The target is the catalytic chain of ferredoxin-thioredoxin reductase from Synechocystis sp.

Target sequence: MTSSDTQNNKTLAAMKNFAEQYAKRTDTYFCSDLSVTAVVIEGLARHKEELGSPLCPCRHYEDKEAEVKNTFWNCPCVPMRERKECHCMLFLTPDNDFAGDAQDIPMETLEEVKASMA

Starting nanobody (VHH), numbered sequentially along the chain: EVQLVESGGGLVQPGGSLRLSCAASGFTFDENSIIGWVRRAPGKGEELVARLNLYRGRTSYADSVKGRFTISADISKNTAYLQMNSLRVEDTAVYYCAKYEYNIGRGGFGPAYWGQGTLVTVSS

Predicted starting complex, target first:
Amino acid sequence: MTSSDTQNNKTLAAMKNFAEQYAKRTDTYFCSDLSVTAVVIEGLARHKEELGSPLCPCRHYEDKEAEVKNTFWNCPCVPMRERKECHCMLFLTPDNDFAGDAQDIPMETLEEVKASMA
Amino acid sequence: EVQLVESGGGLVQPGGSLRLSCAASGFTFDENSIIGWVRRAPGKGEELVARLNLYRGRTSYADSVKGRFTISADISKNTAYLQMNSLRVEDTAVYYCAKYEYNIGRGGFGPAYWGQGTLVTVSS
Repeated sequence: MTSSDTQNNKTLAAMKNFAEQYAKRTDTYFCSDLSVTAVVIEGLARHKEELGSPLCPCRHYEDKEAEVKNTFWNCPCVPMRERKECHCMLFLTPDNDFAGDAQDIPMETLEEVKASMA
Repeated sequence: EVQLVESGGGLVQPGGSLRLSCAASGFTFDENSIIGWVRRAPGKGEELVARLNLYRGRTSYADSVKGRFTISADISKNTAYLQMNSLRVEDTAVYYCAKYEYNIGRGGFGPAYWGQGTLVTVSS
């Protein structure tokens, strides 16, 4: 295992922990299909590594570095903080058709999704 | 290869019933599968008629069909169904079965696989 792989796993674990704590704090739930949750958390971790901030991975940006500085779409983004609107379906209100019962996701699930994306 | 094959369409009088089937091959419906029925009437765009999330059996329906249509699935047969009751002339369309999948770039679920469609004609 290289230094780079170790750093990437630390960032992935940090984004996992953030998502779990934030879901619990906001009374929101992960998708019923945790593979969705895993893909989004991997995207947040990738943006954290590449850009220094967890810019929302589910949007197209003309200039990601400008968006990071603007902060609006840095997770948890303004729509999520203000209205519980997560455009990635990472944080879902309980009445959402796609909401599951979980506010936790196994690290192994994140690692499997990351490996399948290599 | 992934396939969805619709069947059960046909000609029916107003007020009648039909049951559409959607048989899947090349993949297996599971407890997290999301299936939809979409229809296209001549000269019109696509309308999502019904969607089923197999997780806890959550469903949604277009307002135009609520109370008349029921979406269901039988995982053991790898088949989804649309029961259509109290049919009206405006229900005439080609009906497509779709398997929905998550796309991170869209931030949501959308139809990823489609069948060839089955024609439903409601007329006297």

All structures and binding outcomes here are computed predictions, with no experiment behind them.

The Y55H/Y102I variant is predicted to engage the target less strongly than the starting design, which remains the incumbent. In CDR2, Y55 rests on target S32 and G100 and hydrogen bonds to D101. In CDR3, Y102 lies against target V36, V40 and M89 and hydrogen bonds to the C88 backbone. Neither replacement can be placed reliably. Isoleucine lacks both ring and hydroxyl, but the cost cannot be assigned to either mutation alone.

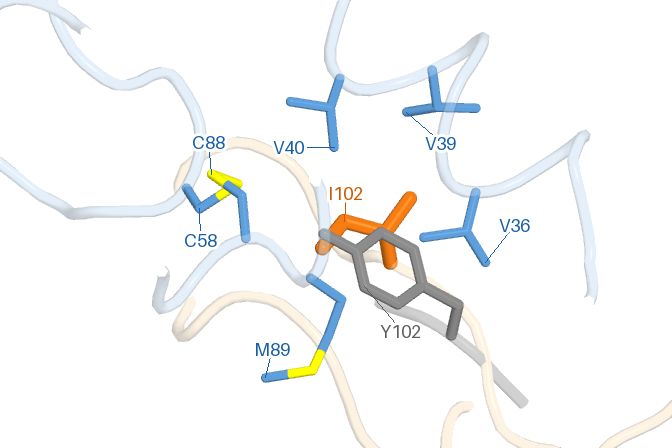
Y102I, with the old side chain in gray, the new one in orange, and target V36, V39, V40, C58, C88 and M89 in blue. Here and below, any dashes link polar atoms that lie close in one sampled model; the text follows the consensus of the predictions, so the two can differ.

With L52I, the modelled interaction is essentially undisturbed. Neither isomer keeps a contact with the target from this CDR2 position. Nearby, binder N53 gains a hydrogen bond to target S32, and binder R58 one to the target P94 backbone, without evident benefit. The incumbent keeps L52.

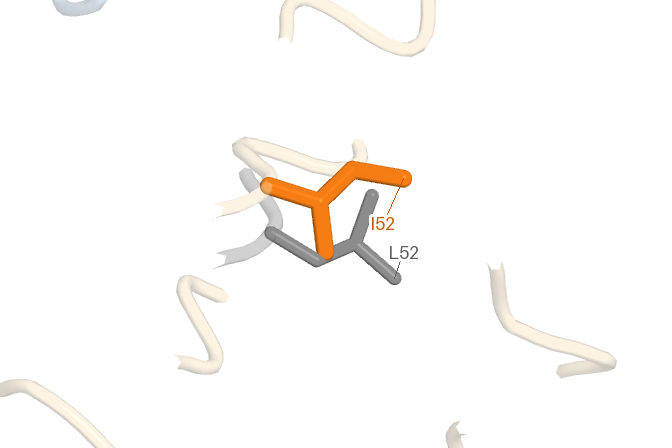
L52I, with no target residue near enough to draw.

The G110V mutation enhances predicted affinity and is carried forward. This CDR3 residue has no lasting contact with the target before or after, so contacts do not explain the gain. Valine allows fewer backbone conformations than glycine and may steady neighbouring F109, which lies against target V36, M89 and F98.

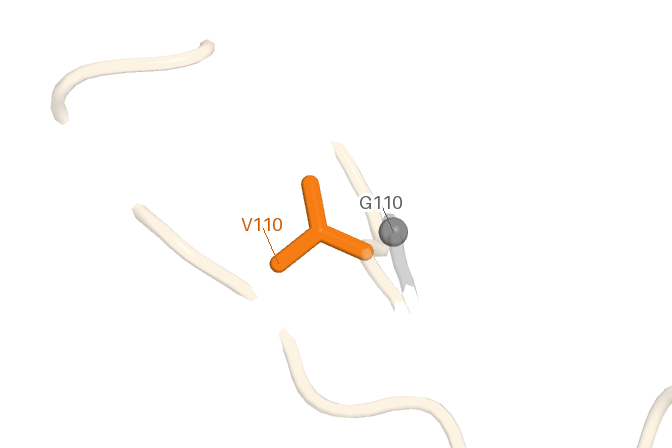
G110V, with no target residue within drawing range.

The G107Y variant is expected to bind less strongly than the incumbent and is dropped. In CDR3, glycine only grazes target C58, H87, C88 and M89. Tyrosine reaches target V39, V40, P57 and C58 and hydrogen bonds to R46, but binder Y102 loses its contact with V40 and its bond to the C88 backbone. The new ring seems to gain its place at the expense of a more useful one.

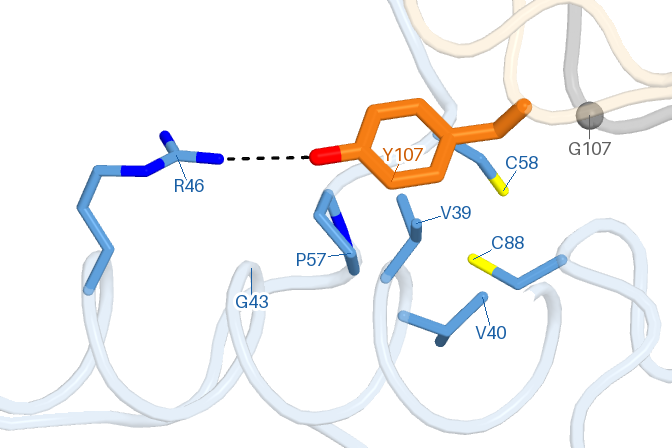
G107Y beside target V39, V40, G43, R46, P57, C58 and C88.

With Y55L/G107Y, the predicted interaction is severely undermined, and the incumbent stands. Neither new side chain settles into a reliable position. The drop exceeds that of G107Y alone, which suggests an added cost from Y55L, perhaps because leucine offers neither a flat ring for target S32 and G100 nor a hydroxyl for D101.

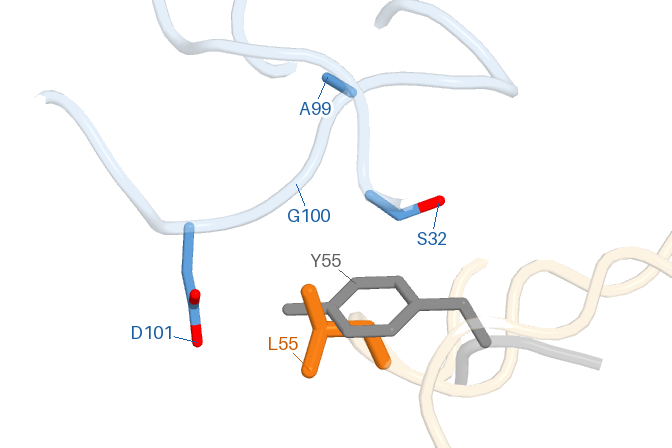
Y55L beside target S32, A99, G100 and D101.

The N53V mutation slightly enhances computed affinity and joins the incumbent. This CDR2 position trades a hydrogen bond to the target D97 backbone for nonpolar contact with F98. Binder R58 exchanges its bonds to the target N96 and D97 backbones for a salt bridge with D97, and binder N32 gains a hydrogen bond to target S32. The small margin is consistent with trades that nearly cancel.

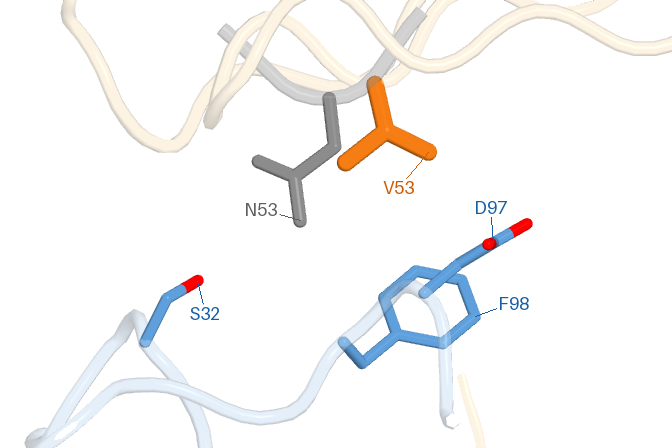
N53V beside target S32, D97 and F98.

The I104L variant is predicted to engage the target about as strongly as the incumbent and is not kept. In CDR3, isoleucine covers target V39, P57 and C58, and leucine adds V40. This largely nonpolar patch appears to accept either branching pattern.

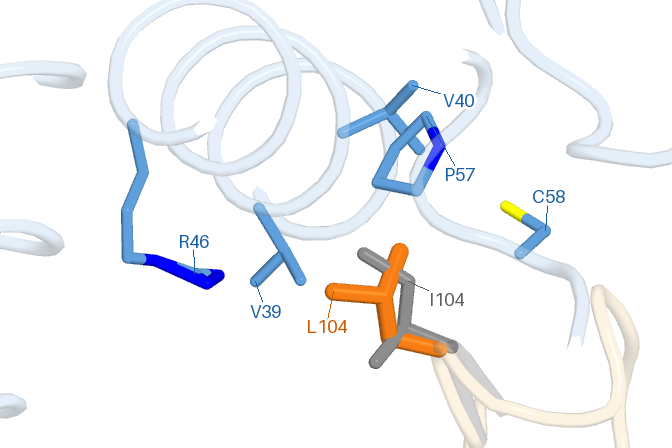
I104L among target V39, V40, R46, P57 and C58.

G108R leaves the modelled interaction about where it was, so glycine stays. Both residues only brush target M89 from CDR3, and the arginine finds no acidic partner. Binder Y55 picks up a hydrogen bond to target D101, with no clear effect on the outcome.

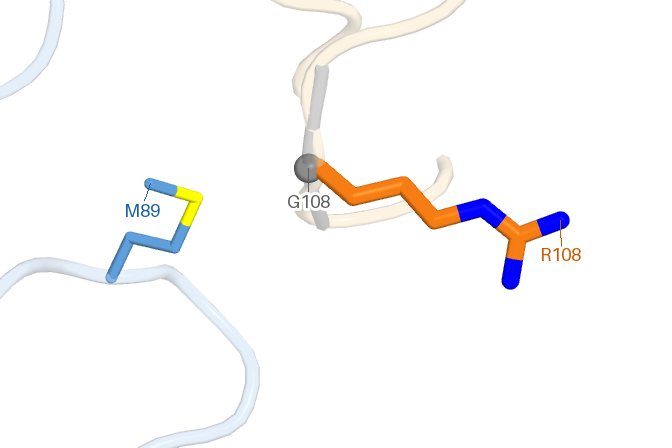
G108R near target M89.

The G105D mutation is neutral with respect to predicted affinity and is set aside. Glycine in CDR3 skims target C58, and aspartate skims P57 as well, forming no salt bridge. Changes elsewhere may offset one another: binder R51 meets target F98 and binder Y55 bonds to D101, while binder N32 loses its bond to S32 and binder R58 its packing against D97.

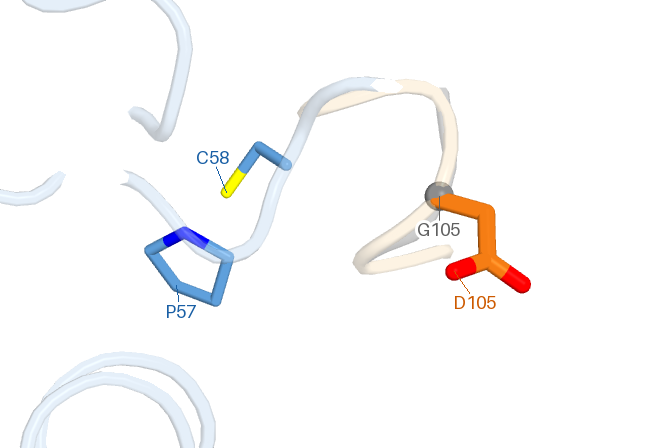
G105D near target P57 and C58.

The I34V/R106Y variant is expected to bind about as strongly as the incumbent, which stays. In CDR1, the smaller valine retains contact with target F98. In CDR3, R106 has no stable partner, whereas Y106 makes a backbone hydrogen bond with target H87. Binder R51 gains a salt bridge to target D97 and contact with F98, while binder N32 loses its bond to S32. The additions bring no net advantage.

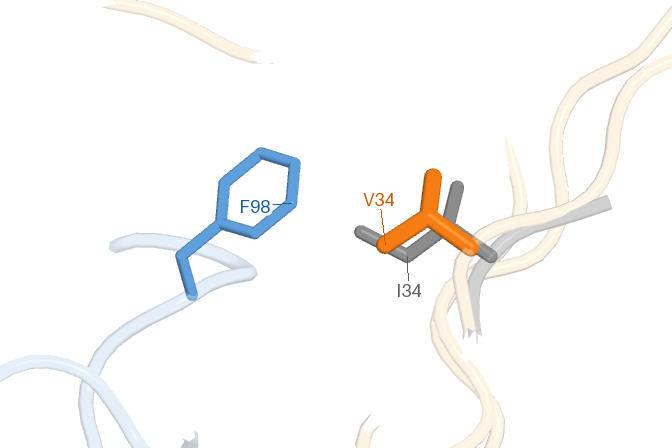
I34V beside target F98.

Y55W undermines the predicted interaction and is discarded. Tryptophan keeps the tyrosine's contacts with target S32 and G100, adds D101 and hydrogen bonds to the A99 backbone. However, binder R58 gives up its salt bridge with target D97 for backbone hydrogen bonds, and binder N32 loses its bond to S32. The larger ring may fit only by shifting its neighbours.

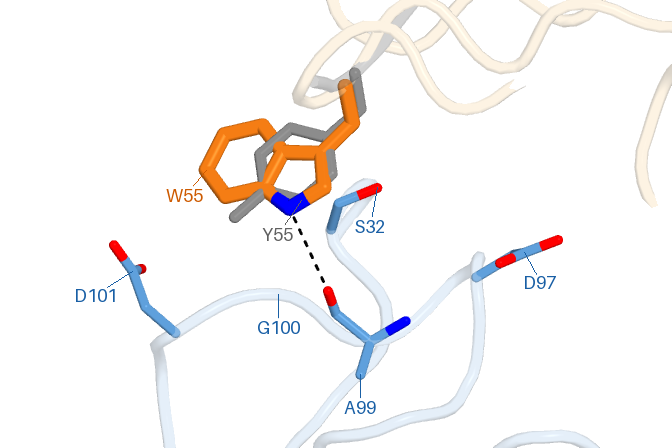
Y55W among target S32, D97, A99, G100 and D101.

The I34V/I104L pair enhances predicted affinity, and both mutations enter the incumbent. V34 still touches target F98, and L104 adds target V40 to V39, P57 and C58. Binder R51 again gains its salt bridge to target D97 and contact with F98, possibly because valine leaves it room, and binder N32 again loses its bond to S32. I104L alone and I34V with R106Y were neutral, so the benefit may depend on the combination, although no variant isolates I34V.

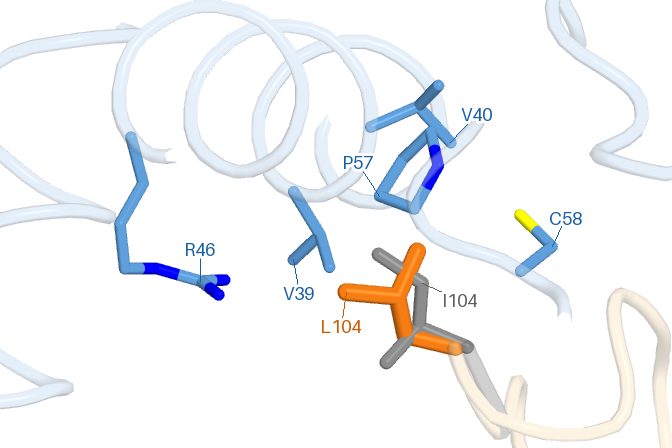
I104L, made alongside I34V, with target V39, V40, R46, P57 and C58.

The Y100M/G105D variant is computed to engage the target more strongly and becomes the incumbent. Binder position 100 in CDR3 has no persistent target contact with either side chain, position 105 still only skims target C58, and binder L104 loses its contact with C58. These contacts do not account for the gain. The earlier neutrality of G105D hints at a role for M100, perhaps in shaping the loop, but that test had a different background.

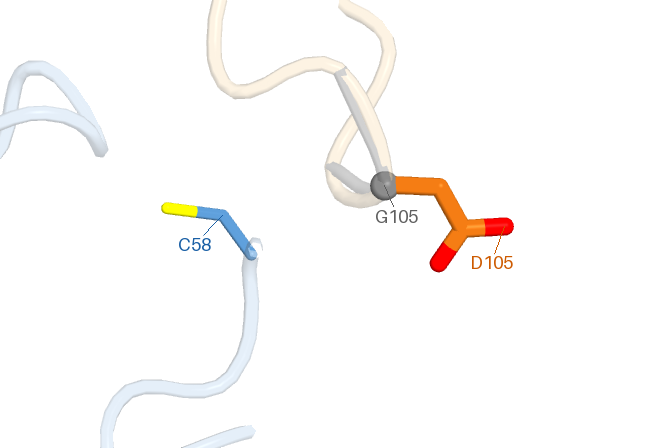
G105D, made alongside Y100M, near target C58.

With G57S/R106Y, the predicted interaction is largely undisturbed, and neither mutation is kept. Binder positions 57 in CDR2 and 106 in CDR3 make no sustained contact before or after, which probably explains their tolerance. Binder L104 regains target C58 to little effect.

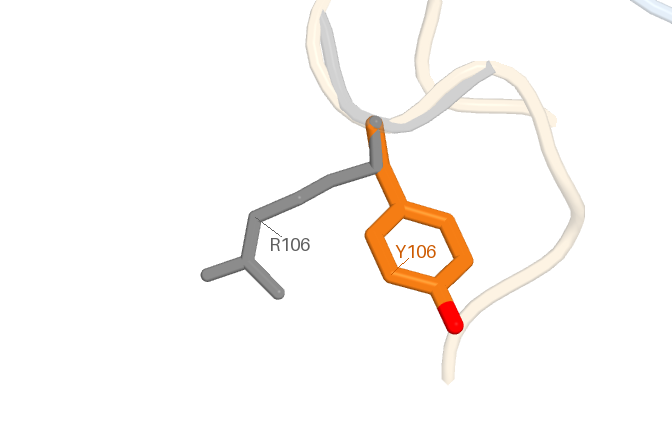
R106Y, with no target residue close enough to show.

The V53I/L104W pair sharply reduces predicted affinity and is rejected. I53 keeps target F98 and adds D97. W104 keeps target V39 and P57 but leaves V40 and extends to G43 and R46. New backbone hydrogen bonds involving binder R58 and R106 do not compensate. The indole may be too bulky for the patch that leucine fills, though an effect of the larger residue at 53 cannot be excluded.

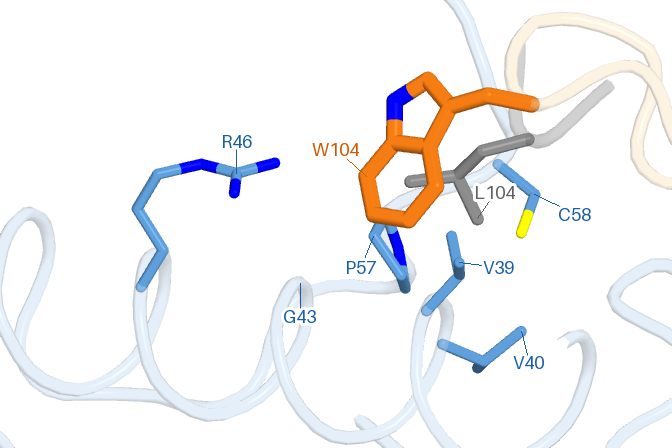
L104W among target V39, V40, G43, R46, P57 and C58.

The L104I variant, a reversion, is modelled to bind about as strongly as the incumbent, so leucine stays. Isoleucine holds target V39, V40 and P57 and adds C58, while binder Y102 gains packing against target C88. As single changes, the two isomers again look interchangeable, which cautions against crediting leucine alone for the I34V/I104L gain.

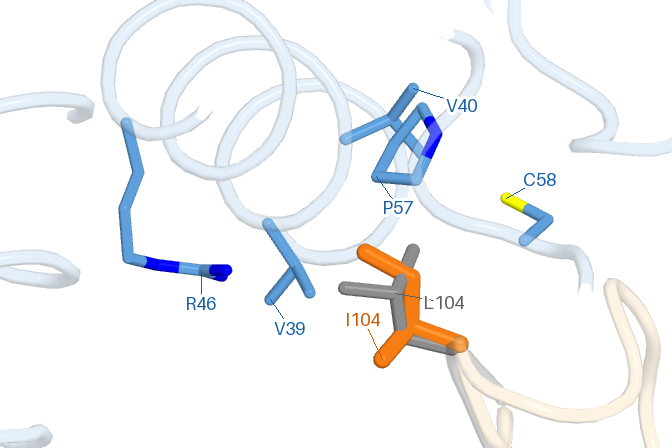
L104I among target V39, V40, R46, P57 and C58.

G57S/G108R leaves the computed interaction much the same, and the incumbent is retained. Binder S57, like the glycine it replaces, finds no regular partner, and position 108 still makes only glancing contact with target M89. Binder L104 recovers target C58, a contact that seems to come and go with little consequence.

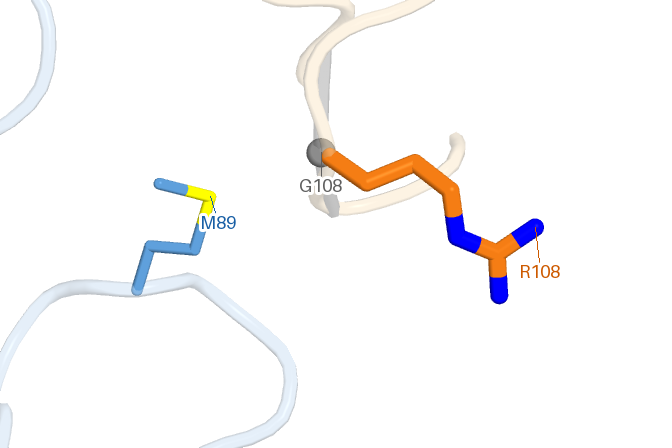
G108R, made alongside G57S, near target M89.

The Y55H/R58N pair reduces predicted affinity and is not adopted. The smaller H55 keeps target S32 but loses G100. Binder N58 still lies against target D97 and hydrogen bonds to it, but lacks the arginine's bond to the N96 backbone. Binder R56 gains bonds to the target P94 and A99 backbones without making up the difference. Shorter reach and less positive charge beside an acidic loop are plausible causes, though the two mutations are not separated.

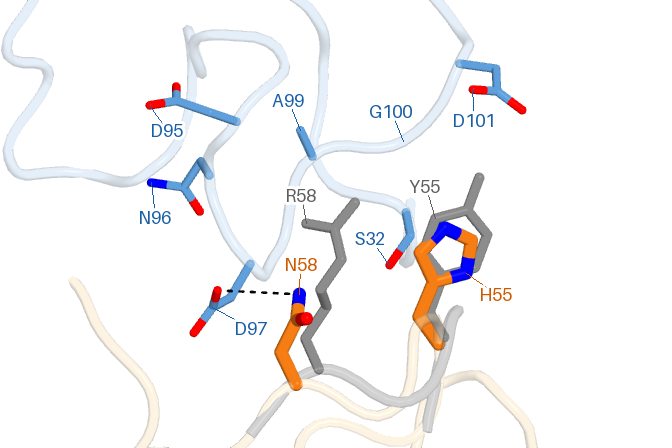
Y55H and R58N with target S32, D95, N96, D97, A99, G100 and D101.

The L52I/V53N variant is predicted to engage the target about as strongly as the incumbent, which stays. Binder position 52 remains without a steady contact. The restored N53 hydrogen bonds to the target D97 backbone and also keeps the valine's contact with F98, while binder R58 gains a bond to the D95 backbone. This fits the earlier finding that valine's advantage is only slight.

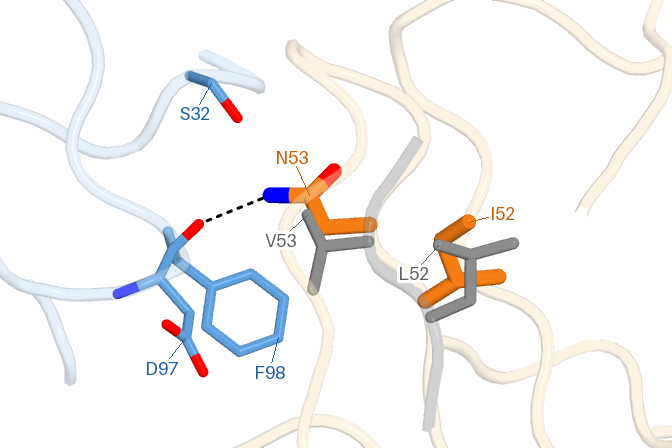
V53N and L52I with target S32, D97 and F98.

The best design overall is I34V/N53V/Y100M/I104L/G105D/G110V. It is predicted to bind far better than the starting design, and its interface is modelled with confidence.

Final sequence: EVQLVESGGGLVQPGGSLRLSCAASGFTFDENSVIGWVRRAPGKGEELVARLVLYRGRTSYADSVKGRFTISADISKNTAYLQMNSLRVEDTAVYYCAKMEYNLDRGGFVPAYWGQGTLVTVSS

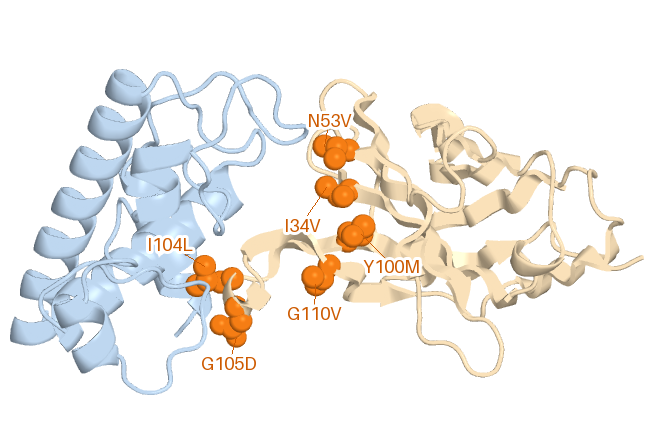
The whole final complex, with the target in pale blue, the binder in pale orange and the side chains that differ from the start as orange spheres.

The predictions favor a binder whose CDR3 covers the target's nonpolar surface with side chains of fitting size. Binder Y102 lays its ring on target V36, V40 and M89 and bonds to the C88 backbone, while binder F109 spans V36, M89 and F98. Position 104 suits leucine or isoleucine against target V39, V40 and P57.

Around target F98, the favored design has small hydrophobic residues at binder 34 and 53, with asparagine also tolerated at 53. Long, positive side chains meet the adjoining acidic loop: binder R51 forms a salt bridge with target D97, and binder R58 bonds to the N96 backbone. Tyrosine is preferred at binder 55, against target S32 and G100, as every variant replacing it fares worse, although only tryptophan is tested alone. Binder V110 and the M100/D105 pair help despite little direct contact, possibly through loop shape.

The predictions argue against tyrosine at binder 107, tryptophan at 55, enlarging 53 and 104 together, and shrinking 55 together with 58 or 102. Extra contacts alone are a poor guide, especially when a bulky residue gains them while its neighbours lose theirs.